A protein surface that mixes nonpolar side chains with aspartates and lysines sets a binder two tasks: cover the greasy patches, and leave each charge with either water or a polar partner. The site considered here, on a bacterial antibiotic biosynthesis monooxygenase, is such a surface, and the binder is a nanobody. All structures are predicted, and every binding outcome is computed from them rather than measured.

Target sequence: MIARRWHGIVPKDKADAYLKLMLDVAIPDYRSVAGNRGAWCLRRAEGDVVHFEMLTFWDNLDVIEGFAGTPVDAAKYYDFDDDFLIEKEAHVLHFEVNGTL

Starting nanobody: QVQLQESGGGLVQPGGSLRLSCAASGFTFSDFIMSWVRQAPGEGREWVSFIFIDNDDTYYADSVKGRFTIARDNVKNTLYLLMDSLKSDDTAVYYCAKIPSADGGGGKTYWGQGTQVTVSS

Backbone model:
């Protein structure tokens, strides 16, 4: 099982709207893929910004490639992200999952 | 087939008001987040406002807060943008956008044809 971690930063005054977009758009998008095992939106306030992490779990890298395309570690963005994210990170991290959920 | 048709644009003086409409068909309108997006000549897109599915929650870009109001009519399948206190910087083509959801996987934003708003003295 593979974990995929995306990270982004939004201004504090946009964070609640961005959370709703992550819950209503991104989470269902991840969960619709056959072989997705879970999707969580994590956030952490830091001064005038809020950090967002999309933590998602998948059967293997081939499933993720079907979702994200190639290269598999390329970050995937919606059109609206340009108006929320302070910057767009080009890559995400993948982790081998050891343990039980 | 998803169809979005904007109307209500025009020429208006600074400080004036307009009401944009977007007639929607080909999908269950009430199930989707809707947005207004504008593009001035030679510029990138600006996401002006969103209206969310539950409780009529809304978002506005800082450039339009307090001046613009997004609304939806789920009976008429129509999205609105009420624009007050218009400025020359609001001159753009305004597009209605349907935000993707999970029902199709790998979401795509759908766009209307746009309506021109021109703010000039």
């Amino acid at each position: 099982m593979i974990a995929r971690r995306w990270h982004g930063i939004v201004p504090k005054d946009k964070a609640d709207a961005y959370l709703k977009l992550m819950l209503d758009v991104a989470i269902p998008d991840y969960r619709s893929v056959a072989g997705n095992r879970g999707a969580w939106c994590l956030r952490r306030a830091e001064g005038d910004v809020v950090h967002f992490e999309m933590l998602t779990f998948w059967d293997n890298l081939d499933v993720i490639e079907g979702f994200a395309g190639t290269p598999v570690d390329a970050a995937k963005y919606y059109d609206f992200d340009d108006d929320f994210l302070i910057e767009k990170e080009a890559h995400v991290l993948h982790f081998e999952v050891n343990g039980t959920l | 087939q998803v169809q979005l048709q904007e109307s209500g644009g025009g020429l208006v003086q600074p400080g004036g008001s307009l009401r944009l409409s977007c007639a929607a068909s080909g999908f269950t309108f009430s199930d989707f987040i809707m947005s207004w997006v504008r593009q001035a000549p030679g510029e990138g897109r600006e996401w002006v406002s969103f209206i969310f599915i539950d409780n009529d929650d809304t978002y506005y870009a800082d450039s339009v807060k307090g001046r613009f109001t997004i609304a939806r009519d789920n009976v008429k399948n129509t999205l609105y943008l009420l624009m007050d206190s218009l400025k020359s910087d609001d001159t753009a083509v305004y597009y209605c956008a349907k935000i993707p959801s999970a029902d199709g996987g790998g979401g795509k934003t759908y766009w209307g044809q746009g309506t021109q708003v021109t703010v000039s003295s």

At the start, the binder's CDR2 sets F50 against target L21 and F84, F52 and D57 against target K20, and Y59 against target A17. In CDR3, I99, P100 and A102 meet target F80, Y78 and P28, respectively. CDR1 contributes I33, on target D24, and the framework adds W47, on target F80 and D83. Each candidate is made from the best design so far, called the reference, and compared with it.

The modeled complex suggests that F50Y, in CDR2, loosens binding. The phenylalanine lies against target L21 and F84, both nonpolar, and tyrosine adds a hydroxyl that may be costly to bury there. This remains an inference, because the candidate cannot be placed reliably on the target.

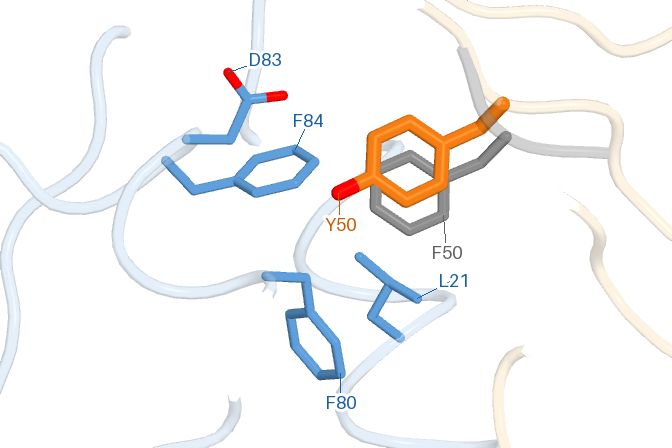
F50Y is shown with target L21, F80, D83 and F84, the old side chain in gray, the new one in orange and target residues in blue. Here and below, any dashes link polar atoms that lie close in one sampled model; only those that persist from model to model count as bonds in the text.

Introducing F52M, also in CDR2, is predicted to leave binding about the same. Methionine keeps the ring's contact with target K20 and adds target D24, while several neighboring contacts shift. A flexible nonpolar chain seems able to stand in for the ring, but without a gain the reference keeps F52.

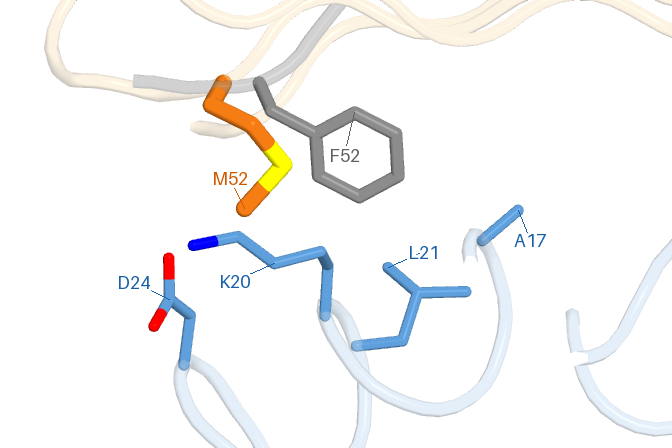
F52M is shown with target A17, K20, L21 and D24.

Predicted affinity following I99V, in CDR3, turns out essentially unchanged. Valine is one carbon smaller yet still reaches target F80, and binder W111 picks up target D79. The extra carbon of isoleucine apparently contributes little.

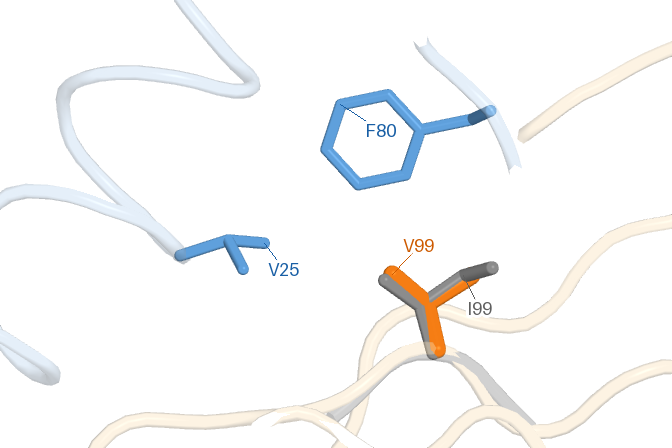
I99V appears beside target V25 and F80.

Grafting A102K onto the reference leaves its modeled grip much as it was. This CDR3 alanine rests on target P28, whereas lysine only grazes it. The long, charged chain can probably stay in water, where it neither costs nor earns much.

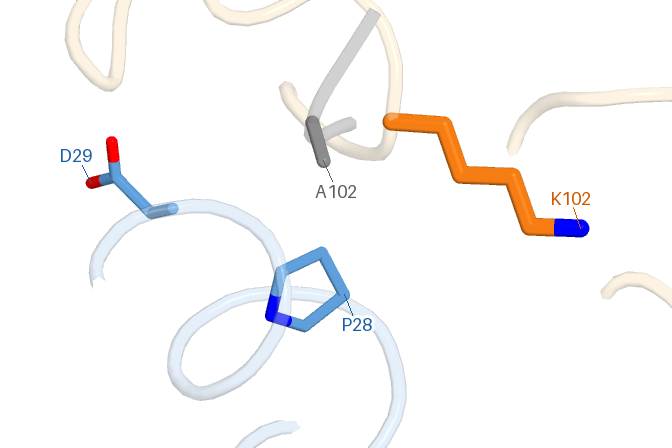
A102K is drawn with target P28 and D29.

For I99L, the computation gives tighter binding. Leucine keeps target F80 and also reaches target V25. Binder P100 gains V25 as well, and framework R45 forms a salt bridge with target D79. Leucine and isoleucine are the same size, so the benefit plausibly comes from shape, with the branch one carbon farther from the backbone. This candidate becomes the reference.

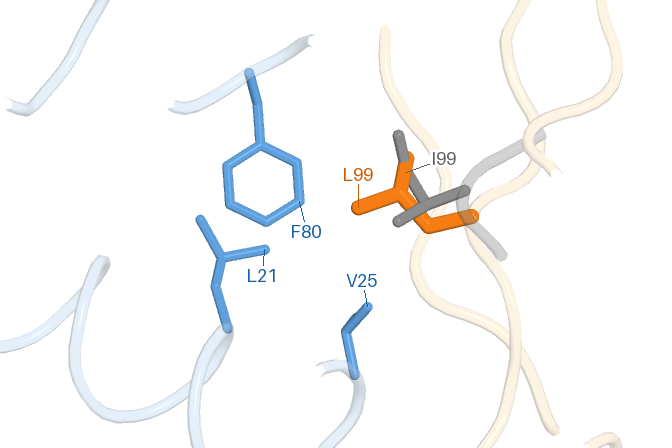
I99L is shown with target L21, V25 and F80.

The model suggests that Y59E, in CDR2, greatly loosens binding. In the reference, the tyrosine spans target K14, A17 and F84. Glutamate keeps A17 and forms a salt bridge with target K20, but gives up K14 and F84, and the bridge from binder R45 to target D79 disappears. A new charge pair seems a poor trade for the ring's broad packing.

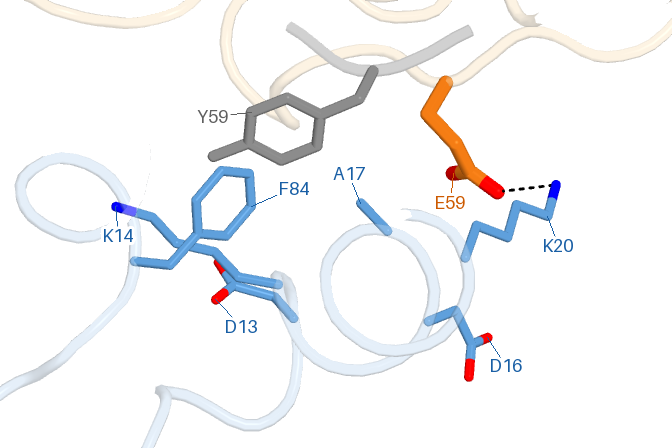
Y59E appears with target D13, K14, D16, A17, K20 and F84.

Introducing D57G in CDR2 is expected to lower binding. The aspartate lies against target K20 and pairs with its positive charge. Glycine has no side chain to do either and hardly reaches the lysine, so the lost salt bridge is a likely cause.

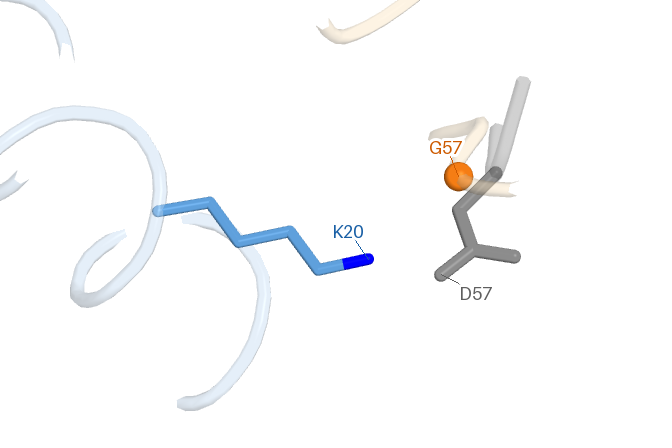
D57G is drawn beside target K20.

Computed affinity following L99F turns out far lower. Leucine fits against target V25 and F80, while the phenylalanine candidate has no dependable predicted arrangement. With valine, isoleucine and leucine all accommodated, the likely reading is that a rigid aromatic ring is too bulky for this space.

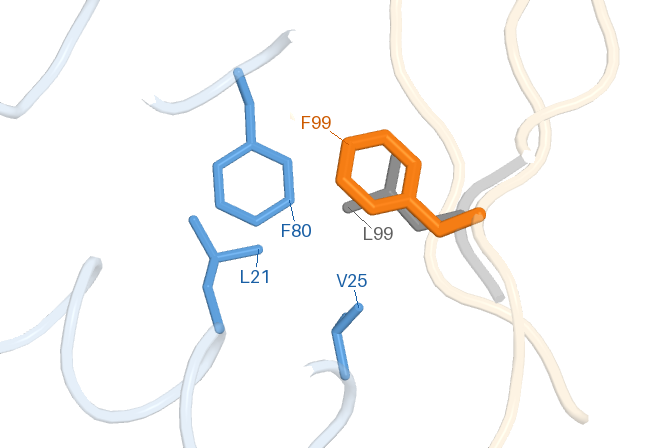
L99F is shown with target L21, V25 and F80.

Grafting S101G into CDR3 greatly improves the predicted grip. Serine only brushes target D24 and P28, and glycine just as lightly brushes these along with target V25 and D29. The contacts do not explain the gain, especially as binder R45 loses its salt bridge and binder A102 eases off target P28. Glycine may permit a backbone shape that seats the loop better. The reference now carries I99L and S101G.

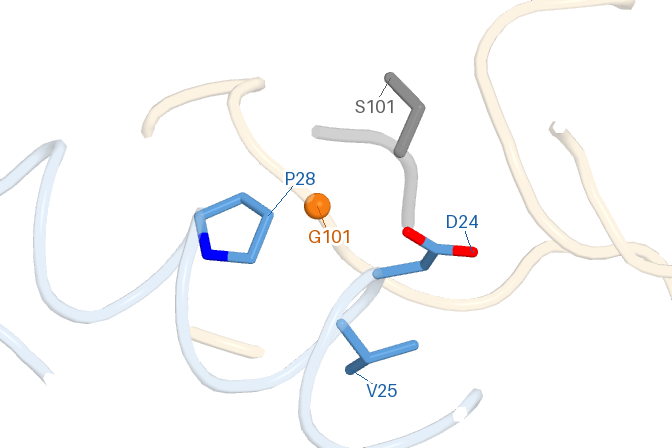
S101G appears with target D24, V25 and P28.

The computed result for P100I, next door in CDR3, is much weaker binding. Proline sits against target V25 and Y78, whereas isoleucine loses Y78 and only skims target D24 and V25. Binder I33, F52 and I53 also lose contacts, which suggests that the proline ring helps position more than its own loop.

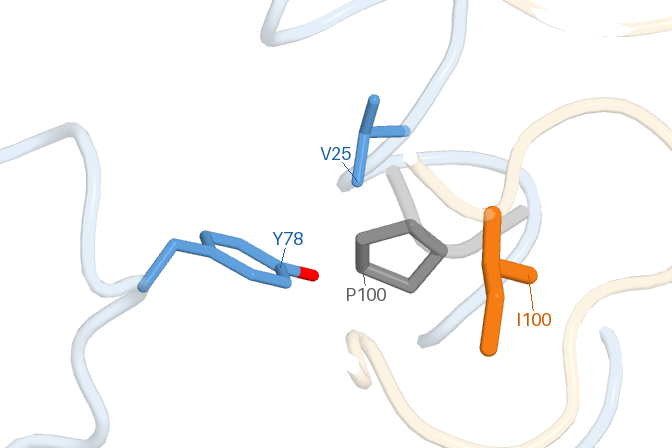
P100I is drawn with target V25 and Y78.

The modeled complex indicates that P100V loosens binding sharply. Valine scarcely reaches target V25 and misses target Y78, and binder I33, I53 and W111 lose contacts. Since a smaller branched chain fares as poorly as isoleucine, the position probably depends on proline's shape and backbone restraint more than on nonpolar bulk.

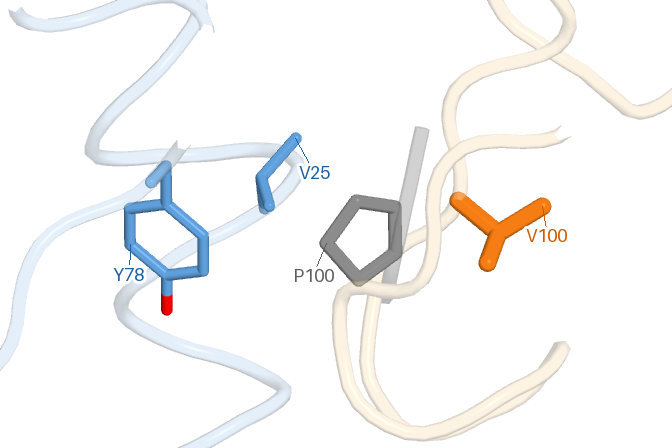
P100V is drawn with target V25 and Y78.

Introducing D54E in CDR2 is predicted to leave binding intact. Neither aspartate nor glutamate makes a lasting contact with the target, so moving the same charge out by one carbon has little to act on. The reference keeps D54.

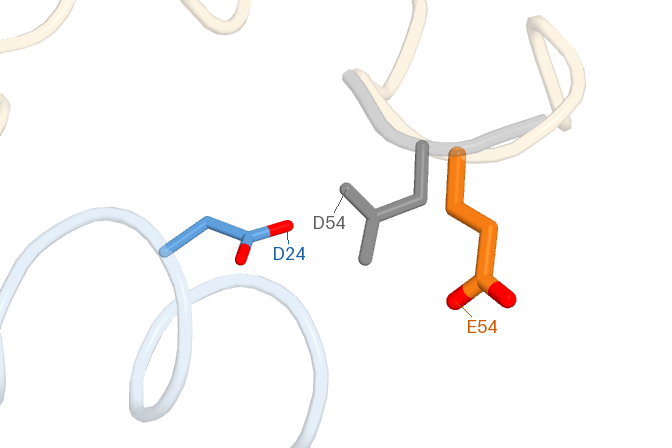
D54E is shown with target D24.

Modeled affinity following F52Q turns out much lower. In the current reference, the ring covers target A17, K20 and L21; with glutamine, no trustworthy complex emerges. Methionine, similar to glutamine in size, is tolerated in the starting design, so the polar amide is a likelier culprit than the loss of aromaticity.

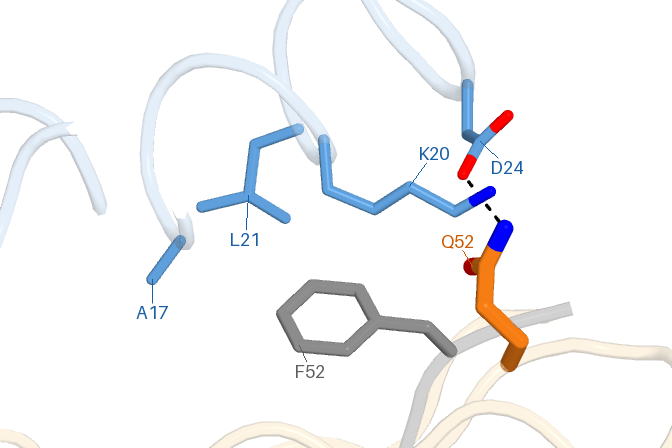
F52Q appears with target A17, K20, L21 and D24.

Placing G101Y on the reference severely loosens its predicted grip. Tyrosine settles on target P28, replacing glycine's light touches along target D24, V25, P28 and D29. A firmer local contact need not make a better interface. Glycine outranks both serine and tyrosine, consistent with a loop that needs either backbone freedom or clearance here.

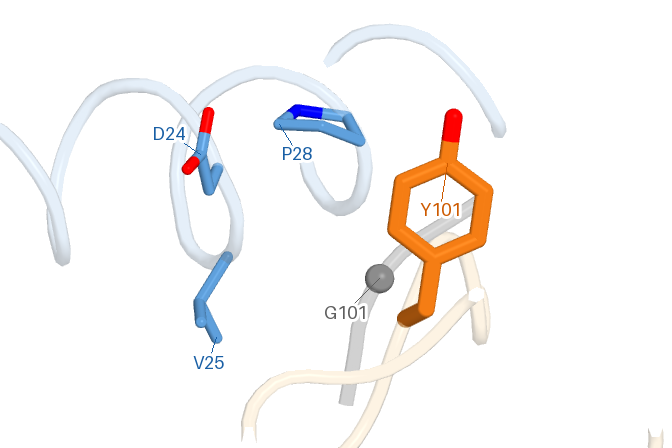
G101Y is shown with target D24, V25 and P28.

For D57L, the computation gives weaker binding. Leucine still lies against target K20 but cannot form the aspartate's salt bridge. Read alongside D57G, this suggests that the negative charge is what matters, and that touching the lysine is not enough.

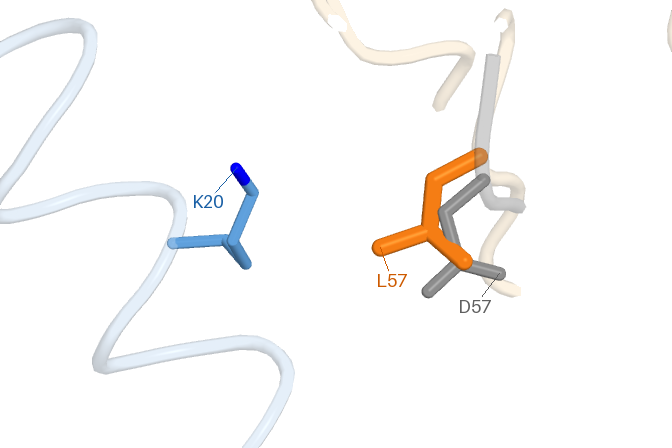
D57L is drawn beside target K20.

The model suggests that A102V does not appreciably change binding. Valine rests on target P28, which alanine only grazes in this reference, yet the added contact brings no clear benefit. As lysine is also tolerated, this position probably lies at a forgiving rim of the interface. Alanine stays.

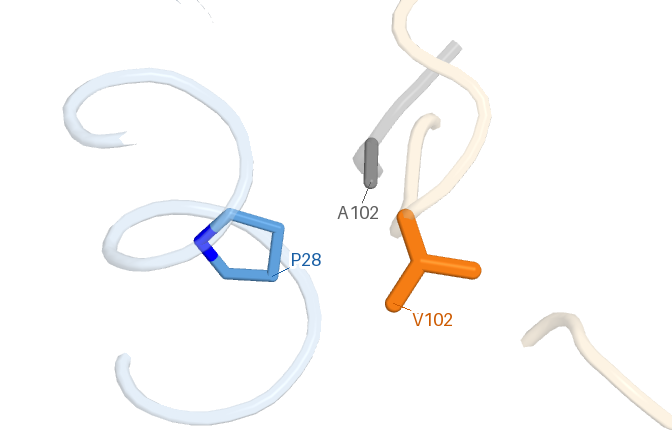
A102V appears beside target P28.

Introducing I33V in CDR1 is predicted to raise binding. Isoleucine contacts target L21 and D24, while valine contacts target D24 and V25. Backbone hydrogen bonds appear between binder I53 and target D24 and between binder G106 and target K76, although binder F52 loses target A17. Trimming one carbon may let the surrounding loops settle more favorably. This substitution is carried forward.

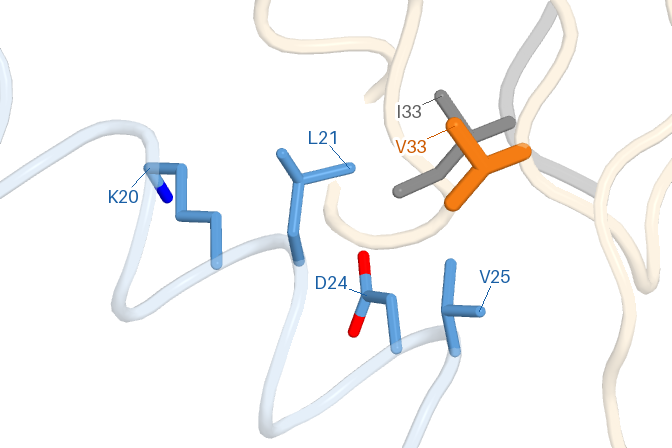
I33V is shown with target K20, L21, D24 and V25.

Predicted affinity following D54K turns out about the same. Aspartate has no stable partner on the target, and lysine comes only into glancing contact with target D24. Even reversing the charge has little effect, presumably because the side chain remains mostly in water. The reference is unchanged.

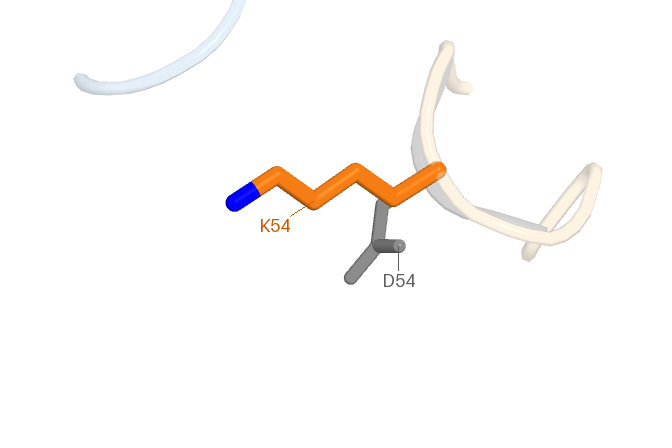
D54K is shown alone, with no target residue close enough to draw.

The best design overall combines I33V, I99L and S101G, and it is predicted to bind far better than the starting nanobody, with a confidently modeled interface.

Final sequence: QVQLQESGGGLVQPGGSLRLSCAASGFTFSDFVMSWVRQAPGEGREWVSFIFIDNDDTYYADSVKGRFTIARDNVKNTLYLLMDSLKSDDTAVYYCAKLPGADGGGGKTYWGQGTQVTVSS

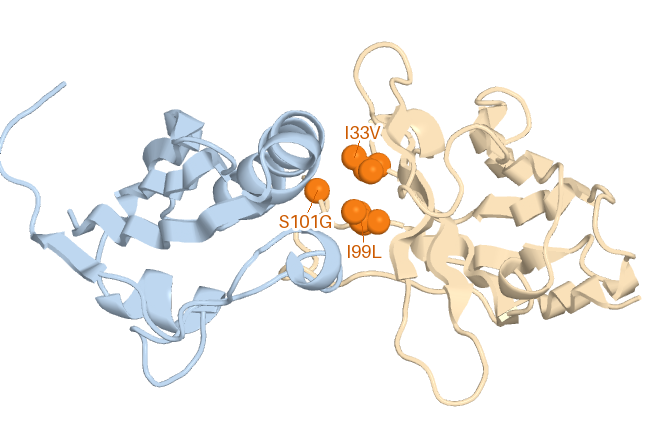
The whole final complex is shown with the target in pale blue, the binder in pale orange and the side chains that differ from the start as orange spheres.

The predictions favor a binder that covers the target's nonpolar patch with closely fitted side chains. That means phenylalanine at binder position 50, against target L21, F80 and F84, and leucine at 99, against target V25 and F80. Position 52 calls for a nonpolar group, phenylalanine or perhaps methionine, along target K20, and position 59 does better with tyrosine than glutamate over target A17 and F84. A negative charge is favored at binder position 57, where it pairs with target K20.

Loop shape appears to matter as well. The models prefer proline at binder position 100, on target Y78 and V25, followed by glycine at 101, and a compact valine at 33 over target D24 and V25. Binder positions 54 and 102 accept the substitutions tried without a gain. The changes to avoid, by these predictions, are added polarity at 50 or 52, an aromatic ring at 99 or 101, a branched chain in place of P100, an acid in place of Y59, and removal of the charge at 57.